Client: My target is ribosome hibernation promoting factor, a bacterial protein that helps keep idle ribosomes inactive. The site spans parts of its helices, strands and adjoining loops.

The target sequence is: MQVNISGQHVEVTQPLRDYVLEKLARVESHFDKITNVQVIMKVEKLQQKVEATLQIPGGEVVANAEHEDMYAAIDALADKLDRQLKKHKEKQQSLLQGAAAR

My starting minibinder is: NHHNNITPAQFRQYVIIIPILKPIIIKLKAIIKYRKENAEEGDEEGEEELDELMETLVELKLFYGDLKYPVRKYLQ

The predicted pose of the binder on its target:
Amino acid sequence: MQVNISGQHVEVTQPLRDYVLEKLARVESHFDKITNVQVIMKVEKLQQKVEATLQIPGGEVVANAEHEDMYAAIDALADKLDRQLKKHKEKQQSLLQGAAAR
Amino acid sequence: NHHNNITPAQFRQYVIIIPILKPIIIKLKAIIKYRKENAEEGDEEGEEELDELMETLVELKLFYGDLKYPVRKYLQ
């Protein structure tokens, strides 16, 4: 899994980078077909925002989160990604089981 | 990720700094809220000062997070 992390008008510090990588590694432990991740961090007014675009088989998954605390935004982002990837995995499994039941 | 832990010396400094920063951030948030609610139309100097306060708050919150996360990880 390749991860690119960038900031828009915000410095991506080493603690922030490490936290993003830790959370994404946990997501990958559940969904092993993630090939590339682009993470963008930004600040807008008083909100700290993070967006991730994940490349997976069959397309991409995009999630956004914001919070007054960037670390909380990253937590929410990881939760959203986990939910979206679970839905994608369940859809693929349902299609395979339906075909096998013929 | 054991390679990303802070040192014991850093940990001792961070646990002293964190409780000092929290009330400063809270007070700055209150000052900004008051200034926004009492802003006068056409006060360009006041608007510039408010923008500077908001930028300072964001920088303080980012710095605060960069202390809290490594401390939390150190204690795991």

Consultant: The binder mainly uses its second helix. Its Met54, Leu57 and Val58 gather around target Leu46, while its Asp66, Tyr69 and Pro70 face the area around target Pro15 and Tyr71. All structures and outcomes here come from computation, not experiment.

Client: Would asparagine 4 to lysine plus aspartate 66 to isoleucine hurt how this binder sticks?

Consultant: Binder Asn4 only grazes target Asp18, whereas Asp66 hydrogen-bonds to target Thr13 and Tyr71 and rests against Pro15. Yes, it's predicted to hurt badly. No reliable bound arrangement emerges, possibly because isoleucine cannot make those hydrogen bonds.

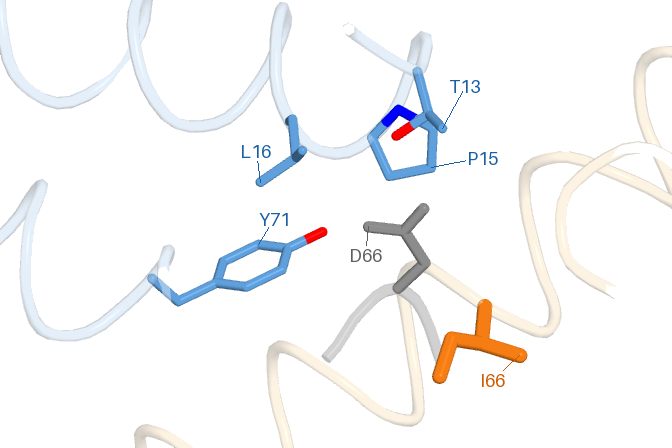
Aspartate 66 to isoleucine, with the old side chain gray, the new one orange, and target Thr13, Pro15, Leu16 and Tyr71 blue. Throughout, dashed lines are the polar contacts of just the one model drawn; the text counts only contacts that most of the models share.

Client: Would glycine 65 to isoleucine with aspartate 66 to phenylalanine be a step backward?

Consultant: Binder Gly65 brushes target Tyr71, one of the aspartate's partners. Yes, predicted binding worsens greatly, and the candidate cannot be placed with confidence. Two bulky, nonpolar side chains may crowd a spot suited to polar contacts.

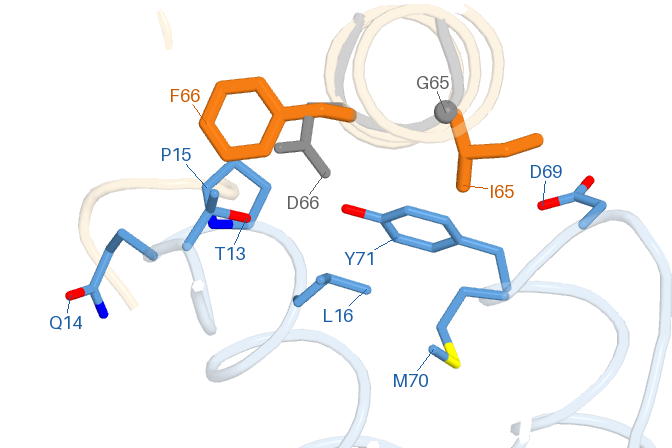
Glycine 65 to isoleucine and aspartate 66 to phenylalanine, overlaid on the earlier pose near target Thr13, Pro15 and Tyr71.

Client: Is a candidate with methionine 54 to tyrosine, aspartate 66 to valine and tyrosine 69 to threonine stronger or weaker than the start?

Consultant: Besides the aspartate's bonds, this involves Met54, against target Lys45 and Leu46, and Tyr69, which meets target Tyr19 and Tyr71 and hydrogen-bonds to Glu22. Much weaker, by prediction. There is no convincing complex, and the blame cannot be divided.

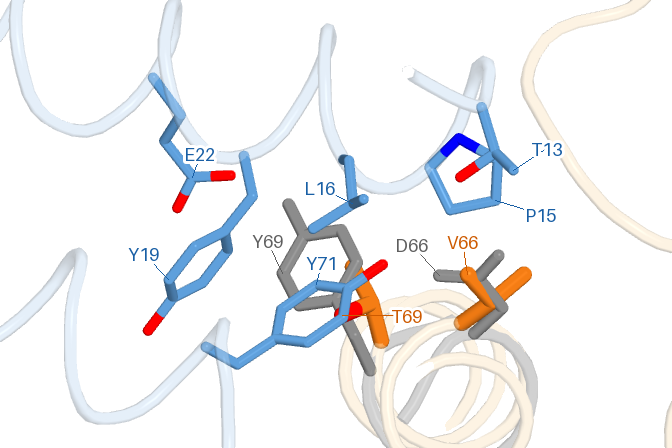
Aspartate 66 to valine and tyrosine 69 to threonine, overlaid on the earlier pose near target Thr13, Tyr19, Glu22 and Tyr71.

Client: Do asparagine 4 to serine, leucine 62 to methionine and tyrosine 69 to leucine improve binding?

Consultant: Binder Asn4 is peripheral, Leu62 touches target Val10 and Gln48, and Tyr69 lies against the target's tyrosines. No, a large predicted regression. No dependable pose appears, so keeping binder Asp66 is apparently not enough.

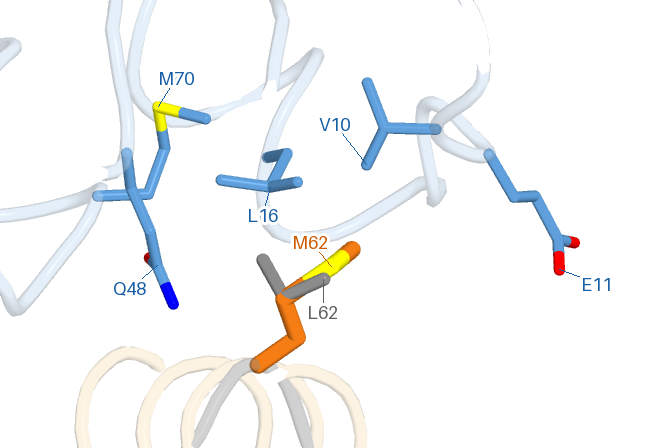
Leucine 62 to methionine, overlaid on the earlier pose near target Val10, Leu16, Gln48 and Met70.

Client: Does the binder lose affinity with tyrosine 34 to glutamate and lysine 61 to glutamine?

Consultant: Tyr34, in its first helix, has no lasting target contact. Lys61 lies against target Glu68 and hydrogen-bonds to its backbone. No, it gains predicted affinity. Gln61 keeps the packing without the bond, so the contacts don't explain the gain. Both substitutions carry forward in the current lead.

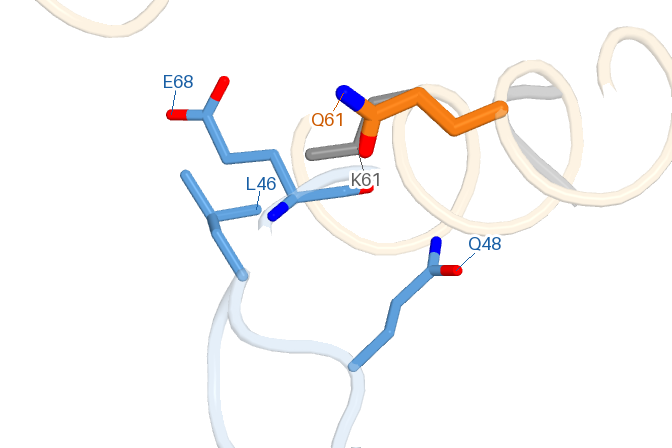
Lysine 61 to glutamine beside target Leu46, Gln48 and Glu68.

Client: Would proline 70 to isoleucine hurt the current lead's grip?

Consultant: Binder Pro70 sits against target Pro15. No, it should help a great deal, actually, and it is kept. Ile70 still touches that proline, while binder Asp66 adds packing against target Tyr71, and Tyr69 against target Asp18. Proline lacks the backbone hydrogen that helices use, so replacing it may let this stretch settle better.

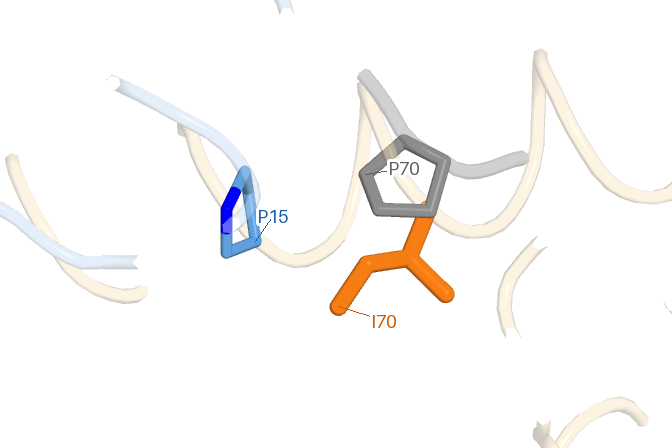
Proline 70 to isoleucine beside target Pro15.

Client: Would valine 15 to isoleucine be a step backward?

Consultant: Binder Val15, in the first helix, makes no consistent target contact. No, the prediction is more like standing still. Isoleucine makes none either, which probably explains it. The current lead keeps valine.

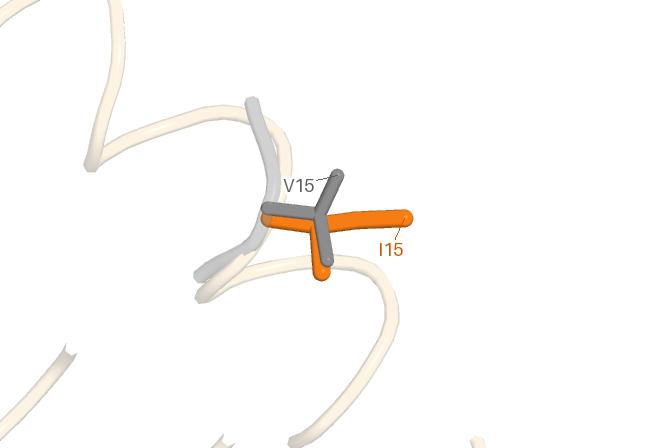
Valine 15 to isoleucine, with no target residue close enough to draw.

Client: Is the candidate with lysine 22 to glutamine, glutamate 59 to lysine and glycine 65 to arginine stronger or weaker?

Consultant: Of these binder residues, only Gly65 reaches the target, skimming Tyr71. Stronger, as modelled, and all three join the current lead. Arg65 lies along target Asp69 and Tyr71, forming a salt bridge with the aspartate. Binder Val58 gains target Gln48, Leu62 trades that residue for target Leu16, and binder Lys29 and Gln61 let go of target Glu68. The new charge pair is a plausible cause, though it isn't isolated.

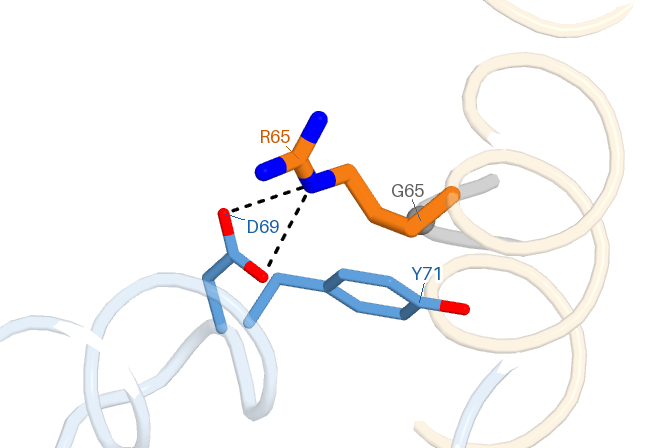
Glycine 65 to arginine beside target Asp69 and Tyr71.

Client: Does tyrosine 69 to leucine, on its own, represent an improvement?

Consultant: Binder Tyr69 now touches target Pro15, Asp18, Tyr19 and Tyr71, and hydrogen-bonds to Glu22. No, a predicted regression. Leucine loses target Asp18 and Glu22 while keeping the rest, suggesting that the ring's reach or its hydroxyl matters.

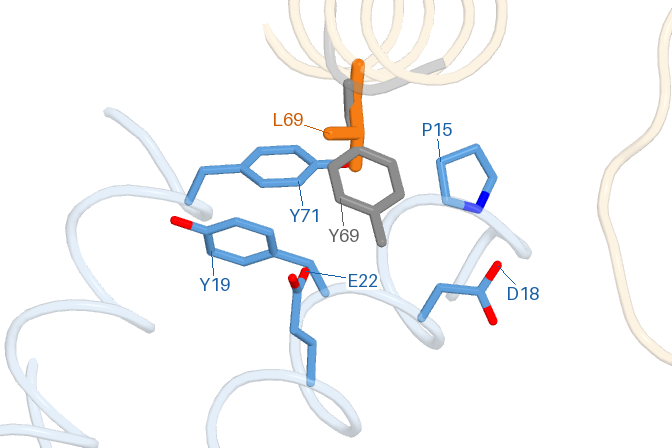
Tyrosine 69 to leucine among target Pro15, Asp18, Tyr19, Glu22 and Tyr71.

Client: Does valine 58 to tyrosine cost affinity?

Consultant: Binder Val58 nestles among target Val43, Leu46 and Gln48. Yes, a large loss is predicted. Tyrosine retains target Val43 and Gln48 but loses Leu46. The ring is probably too big for this space.

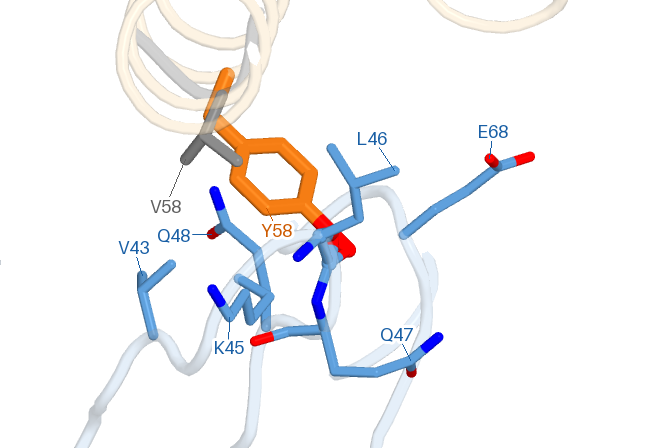
Valine 58 to tyrosine near target Val43, Leu46 and Gln48.

Client: Would glutamate 34 to tyrosine with arginine 65 to asparagine hurt binding?

Consultant: Binder Glu34 is off the interface, and Arg65 pairs with target Asp69. No, likely no real effect on computed binding, so the current lead stays. Asn65 hydrogen-bonds to target Asp69 and still meets Tyr71. Binder Lys29 regains its salt bridge to target Glu68, and binder Gln61 and Leu62 engage target Gln48, the leucine leaving target Leu16. A neutral polar residue may suffice at 65, perhaps helped by those shifts.

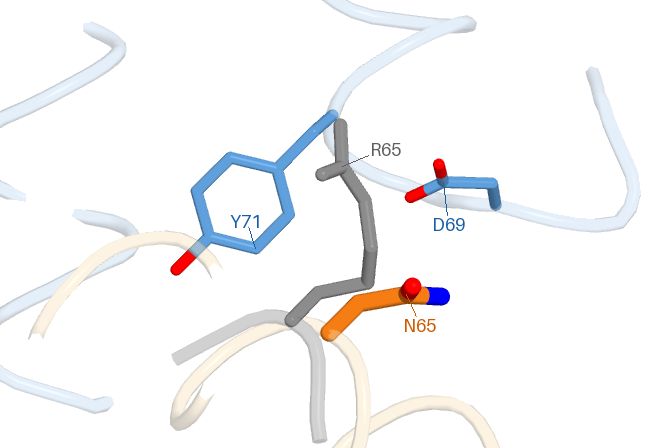
Arginine 65 to asparagine beside target Asp69 and Tyr71.

Client: Would valine 58 to isoleucine, aspartate 66 to threonine and isoleucine 70 to leucine set the binder back?

Consultant: The valine adjoins target Leu46, the aspartate bonds to target Thr13 and Tyr71, and the isoleucine covers target Pro15. Yes, predicted binding worsens sharply, leaving no trustworthy pose. These changes look mild, but extra bulk at 58 or the missing carboxylate could each matter.

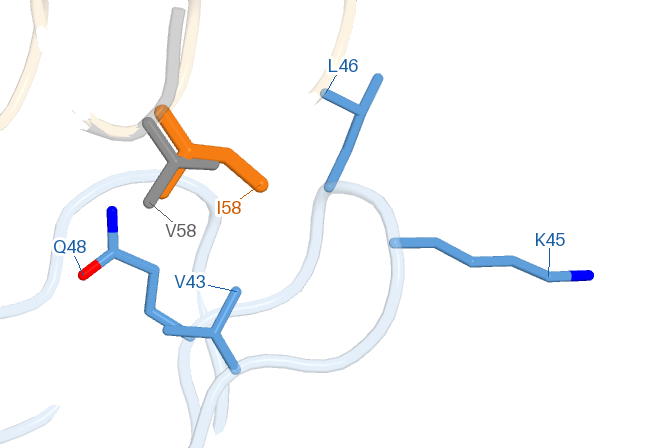
Valine 58 to isoleucine near target Val43, Lys45, Leu46 and Gln48.

Client: Is tyrosine 69 to tryptophan stronger or weaker than the current lead?

Consultant: That tyrosine combines broad packing with its bond to target Glu22. Neither, it's predicted to be about on par, and tyrosine stays. Tryptophan contacts target Pro15, Tyr19, Glu22 and Tyr71 without the hydrogen bond. Given leucine's result, a large aromatic surface seems more important than the hydroxyl.

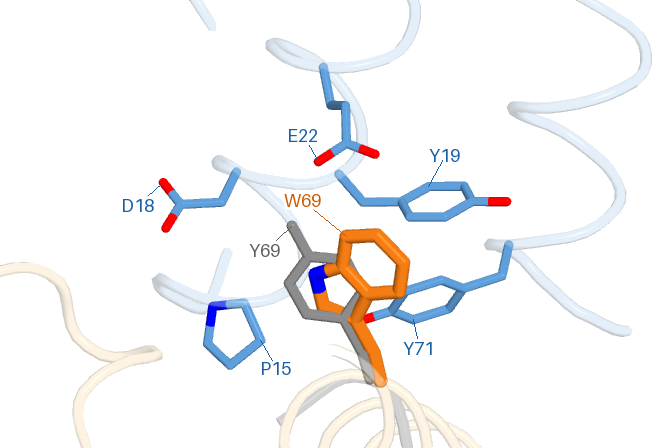
Tyrosine 69 to tryptophan among target Pro15, Asp18, Tyr19, Glu22 and Tyr71.

Client: Do aspartate 51 to leucine and isoleucine 70 to valine bring an improvement?

Consultant: Binder Asp51 forms a salt bridge with target Lys45, and Ile70 touches target Pro15. No, modelled binding is neither better nor worse, and neither is kept. Both new residues pack against the same partners. Nonpolar contact with the lysine's long chain may offset the lost charge pair.

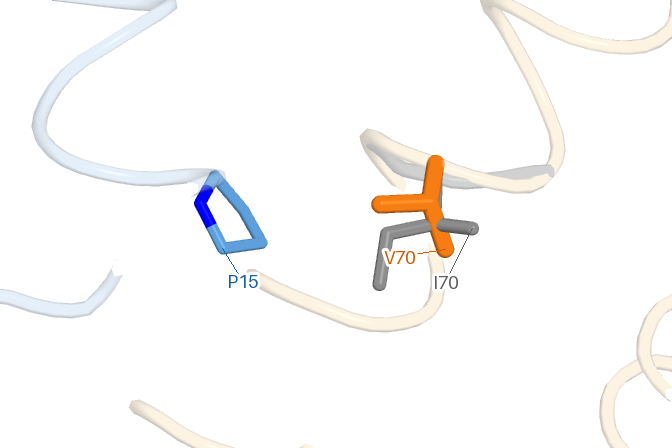
Isoleucine 70 to valine beside target Pro15.

Client: Does a candidate with aspartate 66 to methionine and isoleucine 70 to phenylalanine lose affinity?

Consultant: Both old residues lean on target Pro15, and the aspartate also bonds to target Thr13 and Tyr71. Yes, expected affinity falls steeply, with no credible bound structure. Methionine is a poor stand-in for those bonds, and phenylalanine may add crowding.

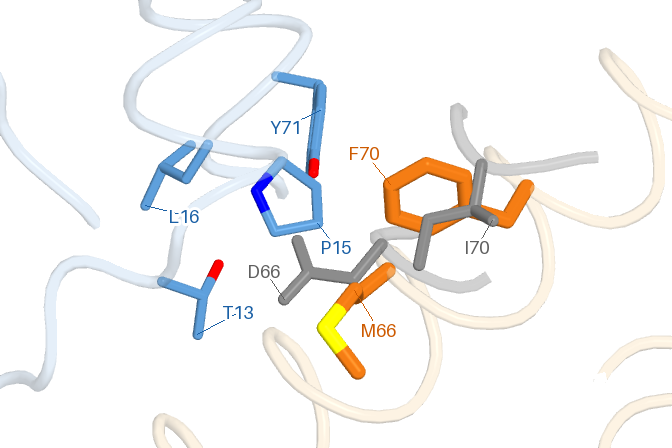
Aspartate 66 to methionine and isoleucine 70 to phenylalanine near target Thr13, Pro15, Leu16 and Tyr71.

Client: Would valine 58 to methionine plus aspartate 66 to leucine hurt how it sticks?

Consultant: The valine fits against target Val43 and Leu46, and the aspartate links target Thr13 and Tyr71. Yes, it's predicted to hurt severely. The binder's placement becomes uncertain, perhaps because a snug nonpolar fit and a polar anchor are disturbed together.

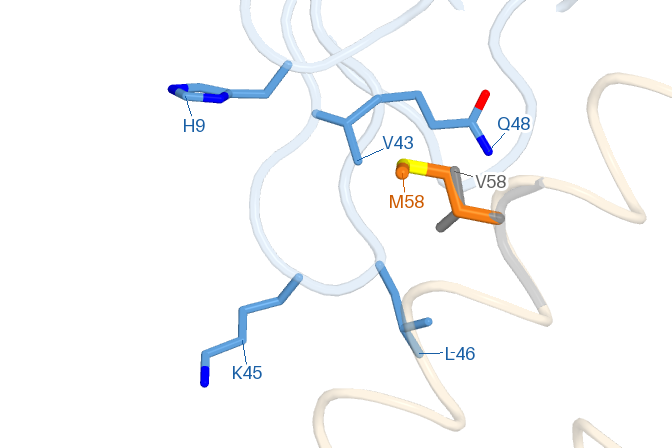
Valine 58 to methionine, overlaid on the earlier pose near target Val43, Leu46 and Gln48.

Client: Would valine 58 to isoleucine, tyrosine 69 to histidine and lysine 73 to tyrosine be a step backward?

Consultant: Binder Val58 sits by target Leu46, while Tyr69 and Lys73 both hold target Glu22, the lysine through a salt bridge. Yes, computed binding is far worse, and no clear pose emerges. A smaller ring, a lost charge and added bulk at 58 are all possible causes.

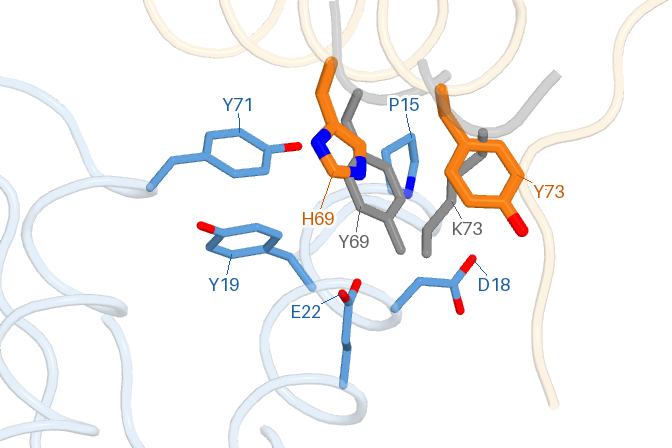
Tyrosine 69 to histidine and lysine 73 to tyrosine near target Asp18, Tyr19, Glu22 and Tyr71.

Client: Which design comes out best?

Consultant: The current lead, predicted to bind far better than the start. It carries lysine 22 to glutamine, tyrosine 34 to glutamate, glutamate 59 to lysine, lysine 61 to glutamine, glycine 65 to arginine and proline 70 to isoleucine.

Its sequence is: NHHNNITPAQFRQYVIIIPILQPIIIKLKAIIKERKENAEEGDEEGEEELDELMETLVKLQLFYRDLKYIVRKYLQ

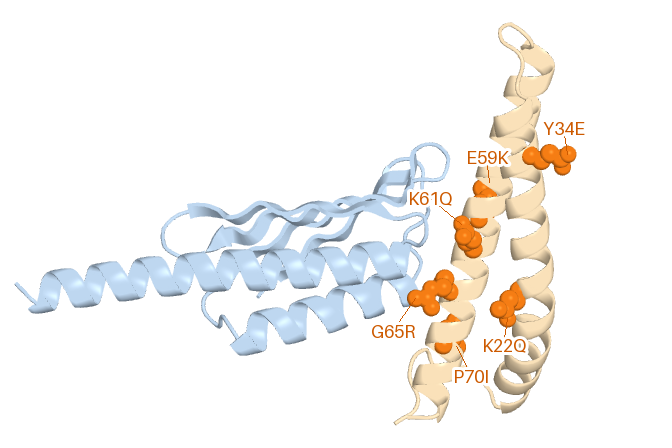
The final complex, target pale blue and binder pale orange, with side chains that differ from the start as orange spheres.

Client: So what does this target want from a binder?

Consultant: The predictions favor a helix joining two patches. At one, nonpolar binder Met54, Leu57 and a compact Val58 surround target Leu46, with Leu62 further along against target Leu16 and Met70.

At the other, they favor binder Asp66 bonding to target Thr13 and Tyr71, a large aromatic such as tyrosine or tryptophan at 69, and isoleucine or valine at 70 against target Pro15. Binder position 65 suits arginine or asparagine, each able to bond to target Asp69. Salt bridges flank the interface, from binder Asp51 to target Lys45 and binder Lys73 to target Glu22, though the former appears replaceable.

They argue against proline at 70, leucine at 69 and tyrosine at 58. Every candidate that enlarges Val58 or replaces Asp66 fares far worse, although the aspartate never changes alone, so its importance remains an inference.